Scientist: The site on this bacterial KaiB domain-containing protein mixes exposed greasy side chains with charged residues and open loop backbone. How can a small helical binder satisfy all three?

The target sequence is MTGYAFRLYVAGESERSSAAEANLRALAGALLPGGYELDVVDVMAQPELAEEQRILATPTVVRLVPLPQLRVIGDLSDPPRVANALGLPGELQEARKEKEAGGA

The starting 79-residue minibinder is ERRRRRLMAYFLRQYARLIEEGASKEEILRAAKRLIDENSDKIFGDERSFDLFLDFLAREAGLDPDEVEELRRRFRRRR

The predicted pose of the binder on its target:
């Protein structure tokens, strides 16, 4: 129950949408060793879901769990910025990794 | 093309809703800039389609000419 859940809103296939998904999976995989869930929603296939989240641009990722919801727009190509904006423990994990390497 | 028109309709609805809910002009401009930066090749396809979106925002959100030109400049850079 302590996992992370994201939903990535896209508008069909595009270079930016593919990059956003790949970047998110890489980031979440690195920062969330306990796992995460990712659901990809095409705005045209399921517009009701995108409208509920007030999606004003794609791609947009929303962290659904844990609350509160957070979001980032774009291809997610800046991992530290995205991790911070989505409230991921990246800063803490990166700091721990550096501390552990230095301490070990 | 039909997909692009449906995307345009979707985003027009979201921006109309944003305006009706009382979003500031600054918030609307920020959102529009992100939309242009991230989706211009999928949604607008050409300058005529973009002009329709831009005319809508200018009219409904009360954008001044400098703001309109800034959005147009962003769209052209993406192309």
């Amino acid at each position: 129950m302590t996992g992370y859940a994201f939903r990535l809103y896209v508008a069909g296939e595009s270079e930016r949408s593919s990059a956003a998904e790949a970047n998110l999976r890489a980031l979440a995989g690195a920062l969330l060793p306990g796992g995460y869930e990712l659901d990809v929603v095409d705005v045209m296939a399921q517009p009701e879901l995108a409208e509920e989240q007030r999606i004003l641009a794609t791609p947009t990722v929303v962290r659904l769990v844990p609350l509160p919801q957070l979001r980032v727009i774009g291809d997610l190509s800046d991992p530290p910025r995205v991790a911070n904006a989505l409230g991921l423990p990246g800063e803490l994990q990166e700091a721990r990794k550096e501390k552990e390497a230095g301490g070990a | 093309e039909r997909r692009r028109r449906r995307l345009m309709a979707y985003f027009l609805r979201q921006y109309a809703r944003l305006i009706e809910e009382g979003a500031s002009k600054e918030e609307i401009l920020r959102a529009a800039k992100r939309l242009i930066d991230e989706n211009s090749d999928k949604i607008f396809g050409d300058e005529r389609s973009f002009d329709l979106f831009l005319d809508f925002l200018a009219r409904e959100a009360g954008l001044d000419p400098d703001e309109v030109e800034e959005l147009r400049r962003r769209f052209r850079r993406r192309r």

Colleague: Its first helix lies along the target's Met44, Glu51 and Leu56, and its second meets the target's Ala57, Thr58 and Ile73. Every structure and change in binding here is computed, not measured. Replacements are always in the binder, and each design is built on and compared with the running best.

Scientist: Should Tyr10 to Phe with Glu38 to Asn go into affinity maturation?

Colleague: Yes; predicted binding improves, making this the running best. Tyr10 rests on target Val43 and Ala50 and hydrogen-bonds to the target's Ile55 backbone. Phe gives up that bond but adds target Met44, Pro47 and Glu51, suggesting that a plain ring suits this largely nonpolar patch. Asn38 loses Glu's salt bridge to target Arg16, and neither replacement is tested alone.

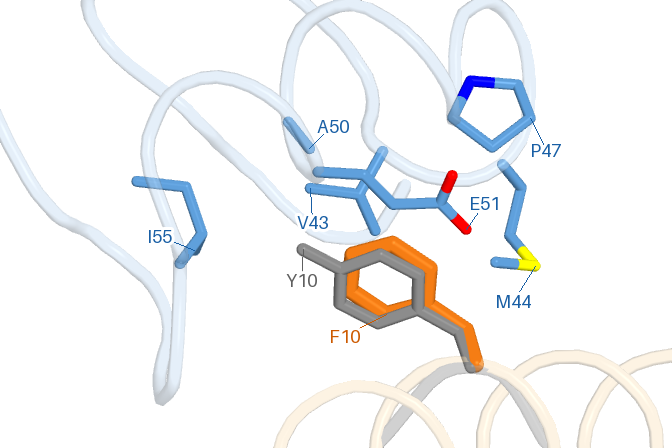
Tyr10 to Phe near target Val43, Met44, Pro47 and Ala50, with the old side chain gray, the new one orange and the target's residues blue. Each close-up shows one of several predicted models, with close polar atoms joined by dashes; some don't hold up in repeat predictions, and the text doesn't count them.

Scientist: What is the expected effect of Tyr15 to Phe with Leu35 to Phe?

Colleague: Essentially none is expected, so the running best stays. Phe15 still leans on target Leu56 but loses the hydrogen bond to its backbone, while Phe35 covers target Ala57 as Leu did. The hydroxyl may be dispensable, or the two effects may cancel.

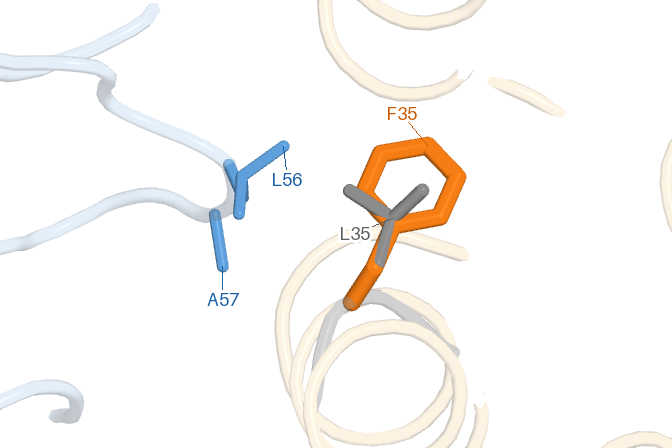
Leu35 to Phe beside target Leu56 and Ala57.

Scientist: Is binding gained or reduced with Leu7 to Glu and Glu21 to Lys?

Colleague: Reduced, in the prediction. Leu7 touches target Ala11 and Met44, whereas Glu keeps only Met44 and brings a charge to a greasy spot. Lys21 turns a salt bridge with target Arg54 into a meeting of like charges. Either could hurt.

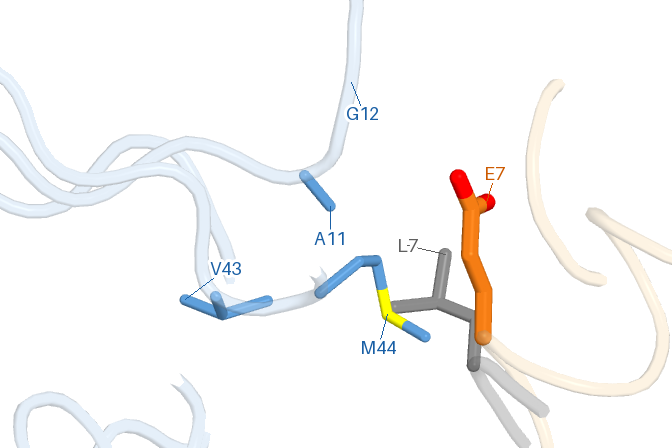
Leu7 to Glu near target Ala11 and Met44.

Scientist: Would you take forward Arg17 to Ile, Glu21 to Lys and Asp41 to Ile?

Colleague: No; modelled binding weakens. Ile17 removes a positive charge near target Arg54 and rests against target Glu51, but Lys21 again forfeits the salt bridge to Arg54. Position 41 makes no lasting contact either way. The lost ion pair is a plausible cause.

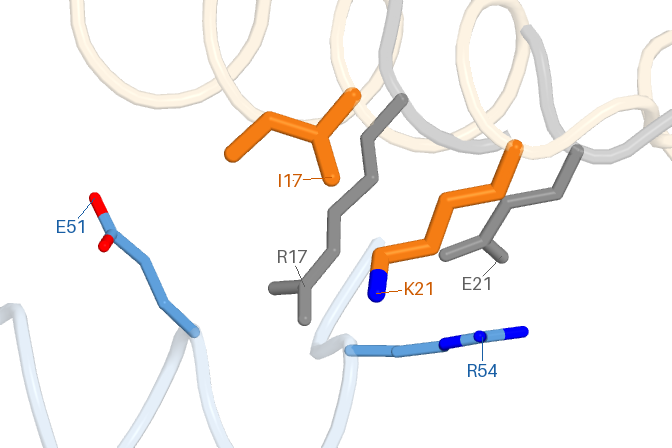
Arg17 to Ile and Glu21 to Lys near target Glu51 and Arg54.

Scientist: What should I expect from Arg3 to Trp with Phe11 to Ile?

Colleague: Binding is expected to diminish. Arg3 only grazes the target, and so does Trp. Phe11 spans target Leu56 and Ala57, but the shorter, branched Ile reaches only Leu56, and the binder's Tyr15 loses its hydrogen bond. New contacts along the second helix apparently fail to compensate.

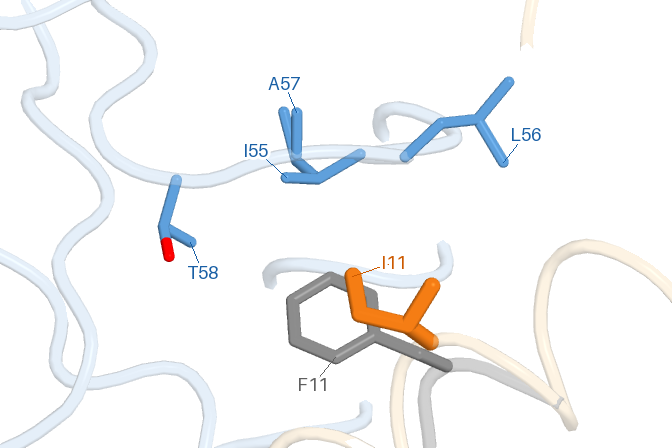
Phe11 to Ile beside target Leu56 and Ala57.

Scientist: Do Phe10 to Met and Asn38 to Met gain binding or lose it?

Colleague: They lose a great deal, by prediction. Met10 lets go of target Val43 and Met44, both of which Phe touches. Met38 makes more contact than Asn, settling against target Arg16, Thr58, Pro59 and Gly74. I suspect a flexible chain substitutes poorly for the ring at 10, though Met38 may share the blame.

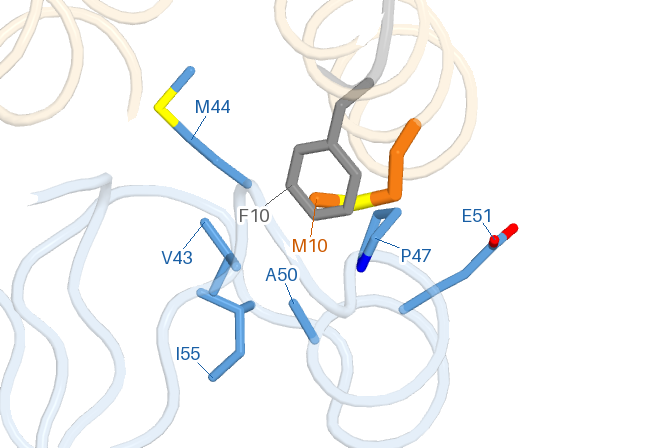
Phe10 to Met near target Val43, Met44, Pro47 and Ala50.

Scientist: Do Arg3 to Ile, Phe11 to Trp and Tyr15 to Trp belong in affinity maturation?

Colleague: No; predicted binding falls sharply, and no reliable bound arrangement emerges, so the new contacts are unknown. Phe11 and Tyr15 both sit against target Leu56, and two bulkier rings may crowd that spot.

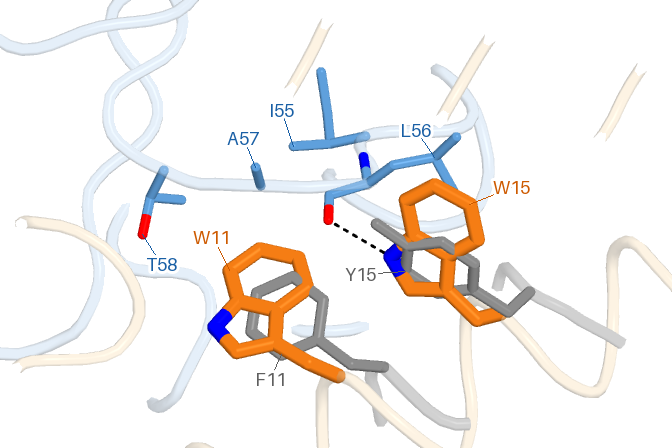
Phe11 to Trp and Tyr15 to Trp near target Leu56 and Ala57.

Scientist: In brief, what is expected of Arg3 to Tyr with Leu18 to Tyr?

Colleague: Enhanced binding is expected, and this becomes the running best. Where Arg3 hardly reaches the target, Tyr lies against target Met44 and hydrogen-bonds to the target's Gly12 backbone. Tyr18 keeps Leu's contact with target Leu56. Tyrosine offers both a flat face and a polar tip, which may suit position 3, but the gain belongs to the pair.

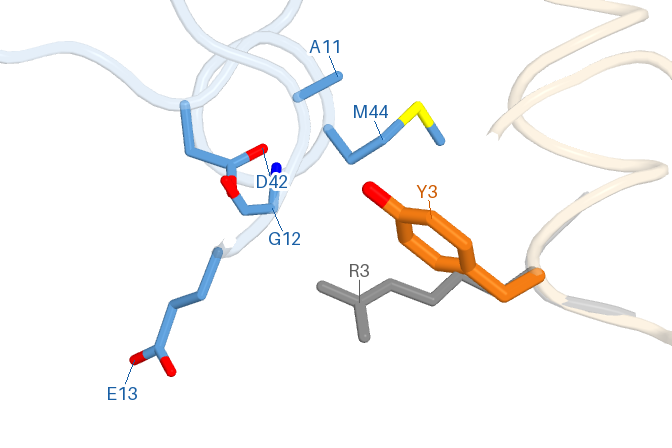
Arg3 to Tyr near target Gly12 and Met44.

Scientist: Is binding gained or reduced with Ile28 to Val and Leu35 to Phe?

Colleague: Neither; the prediction is about unchanged, and the running best stands. Position 28 stays clear of the target, Phe35 takes over Leu's contact with target Ala57, and the binder's Ala31 slips off target Leu56.

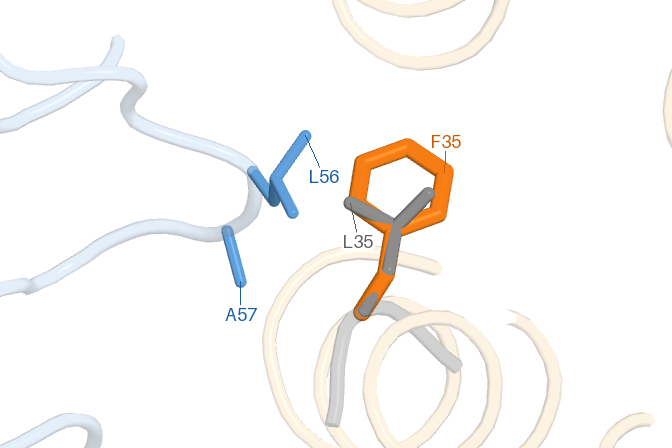
Leu35 to Phe next to target Leu56 and Ala57.

Scientist: Should Tyr15 to Asp with Leu35 to Ile go forward?

Colleague: No; modelled binding is much weaker, with no trustworthy placement on the target. Asp removes the ring from target Leu56 and would put a charge by that greasy side chain, a likely penalty. Ile also changes the shape facing target Ala57, so the cause is not isolated.

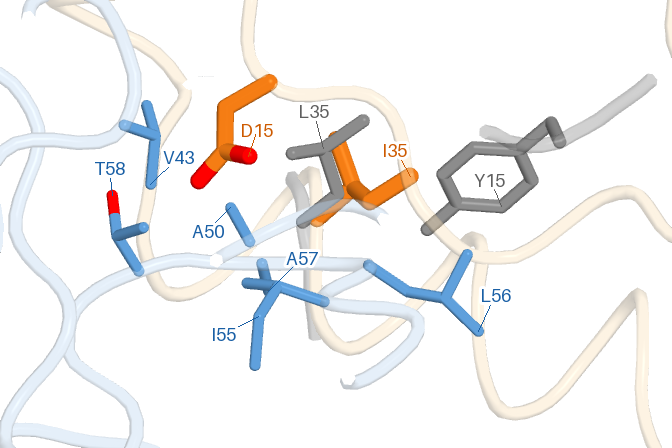
Tyr15 to Asp and Leu35 to Ile, overlaid on the earlier design's pose near target Leu56 and Ala57.

Scientist: What effect is expected from Leu35 to Phe with Arg78 to Leu?

Colleague: Little or none is predicted, so neither is kept. Phe35 again meets target Ala57. Leu78 removes a positive charge near target Arg16 and makes no steady contact itself, which suggests that this repulsion matters little.

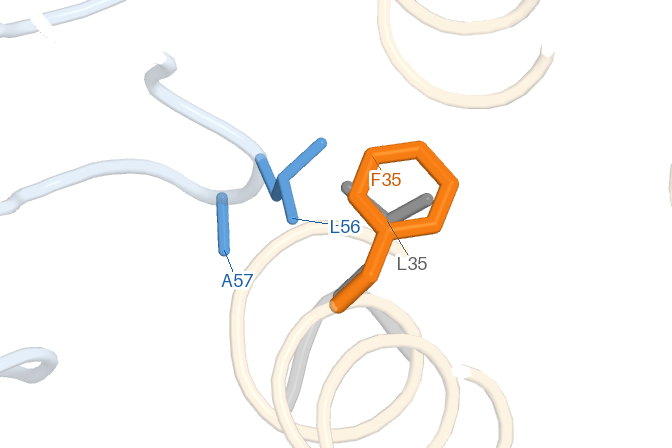
Leu35 to Phe by target Leu56 and Ala57.

Scientist: Does binding rise or fall with Phe10 to Gln and Arg17 to His?

Colleague: It falls steeply in the prediction. Gln10 hydrogen-bonds to the target's Val43 backbone, but of the ring's packing partners it keeps only target Pro47. His17 stays against target Arg54 without the like-charge pairing. A hydrogen bond seems a poor trade for broad nonpolar cover, although His17 may contribute.

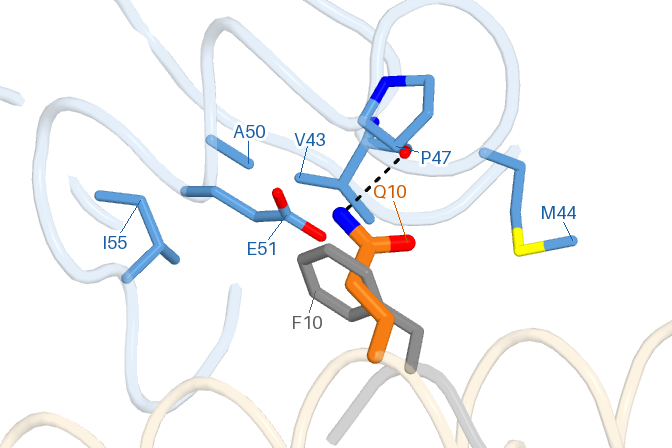
Phe10 to Gln near target Val43, Met44, Pro47 and Ala50.

Scientist: Are Phe11 to Leu, Tyr18 to Ala and Leu35 to Val worth maturing?

Colleague: No; they are predicted to undermine binding badly. Leu11 loses target Ala57 and only brushes target Leu56, Ala18 no longer reaches Leu56, and Val35 still touches Ala57. Shrinking all three probably leaves this hydrophobic patch poorly covered, despite new hydrogen bonds elsewhere.

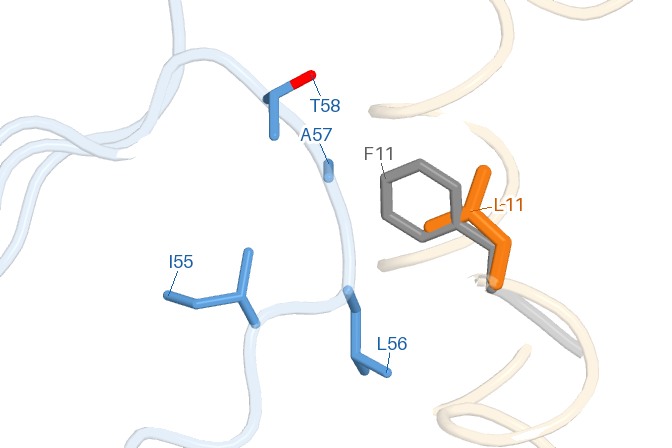
Phe11 to Leu beside target Leu56 and Ala57.

Scientist: What is the short answer on Tyr15 to Lys with Arg34 to Gln?

Colleague: Binding is expected to diminish greatly, and the complex cannot be modelled with confidence. Tyr15 rests on target Leu56 and Arg34 on target Ile73, but their successors' contacts are unknown. As with Asp, a charge in place of the ring at 15 is my suspect.

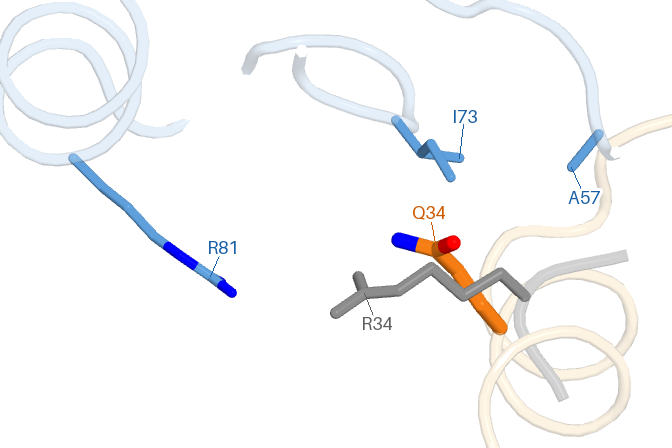
Arg34 to Gln, overlaid on the earlier design's pose near target Ala57 and Ile73.

Scientist: Is binding gained or reduced with Glu1 to Ser and Leu35 to Phe?

Colleague: Gained, as modelled, giving a new running best. Position 1 has no stable target contact before or after, and Phe35 meets target Ala57 just as Leu does. The contacts do not explain the gain, and since Phe35 appears in three neutral designs, I would not credit it alone.

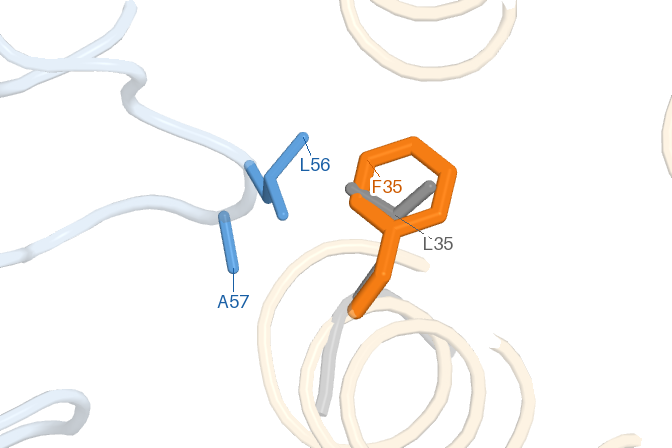
Leu35 to Phe alongside target Leu56 and Ala57.

Scientist: Should Phe10 to Leu with Glu21 to Ser enter affinity maturation?

Colleague: No; predicted binding declines. Leu10 holds only target Val43, giving up target Met44, Pro47 and Ala50. Ser21 loses the salt bridge to target Arg54, and the binder's Arg17 also leaves that residue. Both replacements remove contacts, so either may be responsible.

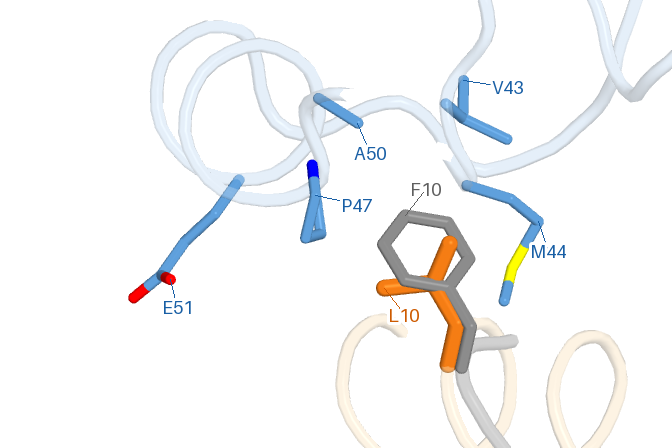
Phe10 to Leu near target Val43, Met44, Pro47 and Ala50.

Scientist: What is the expected effect of Arg34 to Leu, Asp37 to Glu and Lys42 to Gln?

Colleague: They are expected to enhance binding, and this becomes the running best. Leu34 keeps Arg's contact with target Ile73, now a nonpolar match. Asp37 scarcely meets target Arg16, whereas Glu37 hydrogen-bonds to it through its own backbone. Lys42 bonds to the target's Glu13 backbone, while Gln bonds to the target's Ala11 backbone and rests on target Ser14. Any of the three could help.

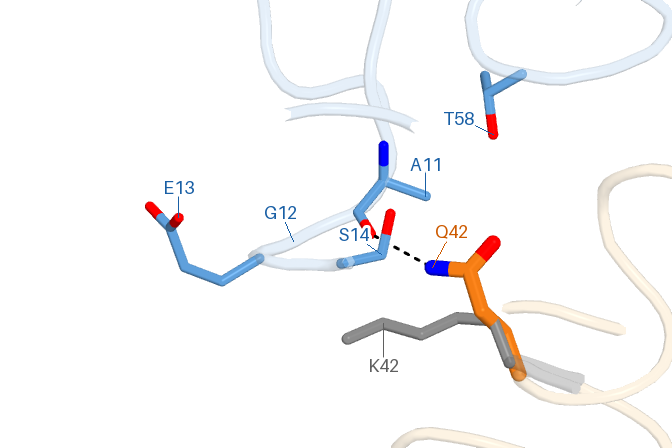
Lys42 to Gln near target Ala11, Glu13 and Ser14.

Scientist: Which design is best overall?

Colleague: That one, with a confidently modelled interface and far better predicted binding than the start. It carries Ser1, Tyr3, Phe10, Tyr18, Leu34, Phe35, Glu37, Asn38 and Gln42.

Its sequence is SRYRRRLMAFFLRQYARYIEEGASKEEILRAAKLFIENNSDQIFGDERSFDLFLDFLAREAGLDPDEVEELRRRFRRRR

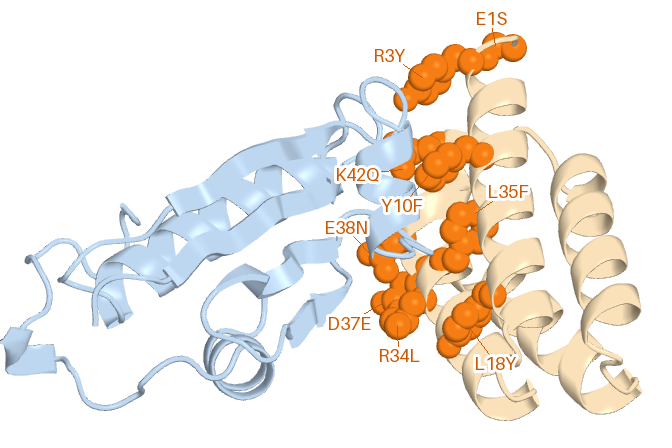
The whole final complex, with the target pale blue, the binder pale orange and side chains that differ from the start as orange spheres.

Scientist: So what does this target want from a binder?

Colleague: The predictions favor aromatic cover on two patches, though every design combines replacements, so each preference is an inference. Binder Phe10 spans the target's Val43, Met44, Pro47 and Ala50, with Leu7 and Tyr3 joining it on Met44. Binder Phe11, Tyr15 and Tyr18 surround target Leu56. Phe is tolerated at 15, and Leu or Phe at 35 serves against target Ala57.

Around those patches, they favor binder Leu34 on target Ile73 and Glu21 opposite target Arg54. Polar binder residues meet the rest: Glu37 and Asn38 at target Arg16, Asn39 at target Thr58, and Gln42 at the target's Ala11 backbone. They argue against losing the rings at binder positions 10 and 11, putting Trp at both 11 and 15, placing charges at 7 or 15, and giving up the acid at 21.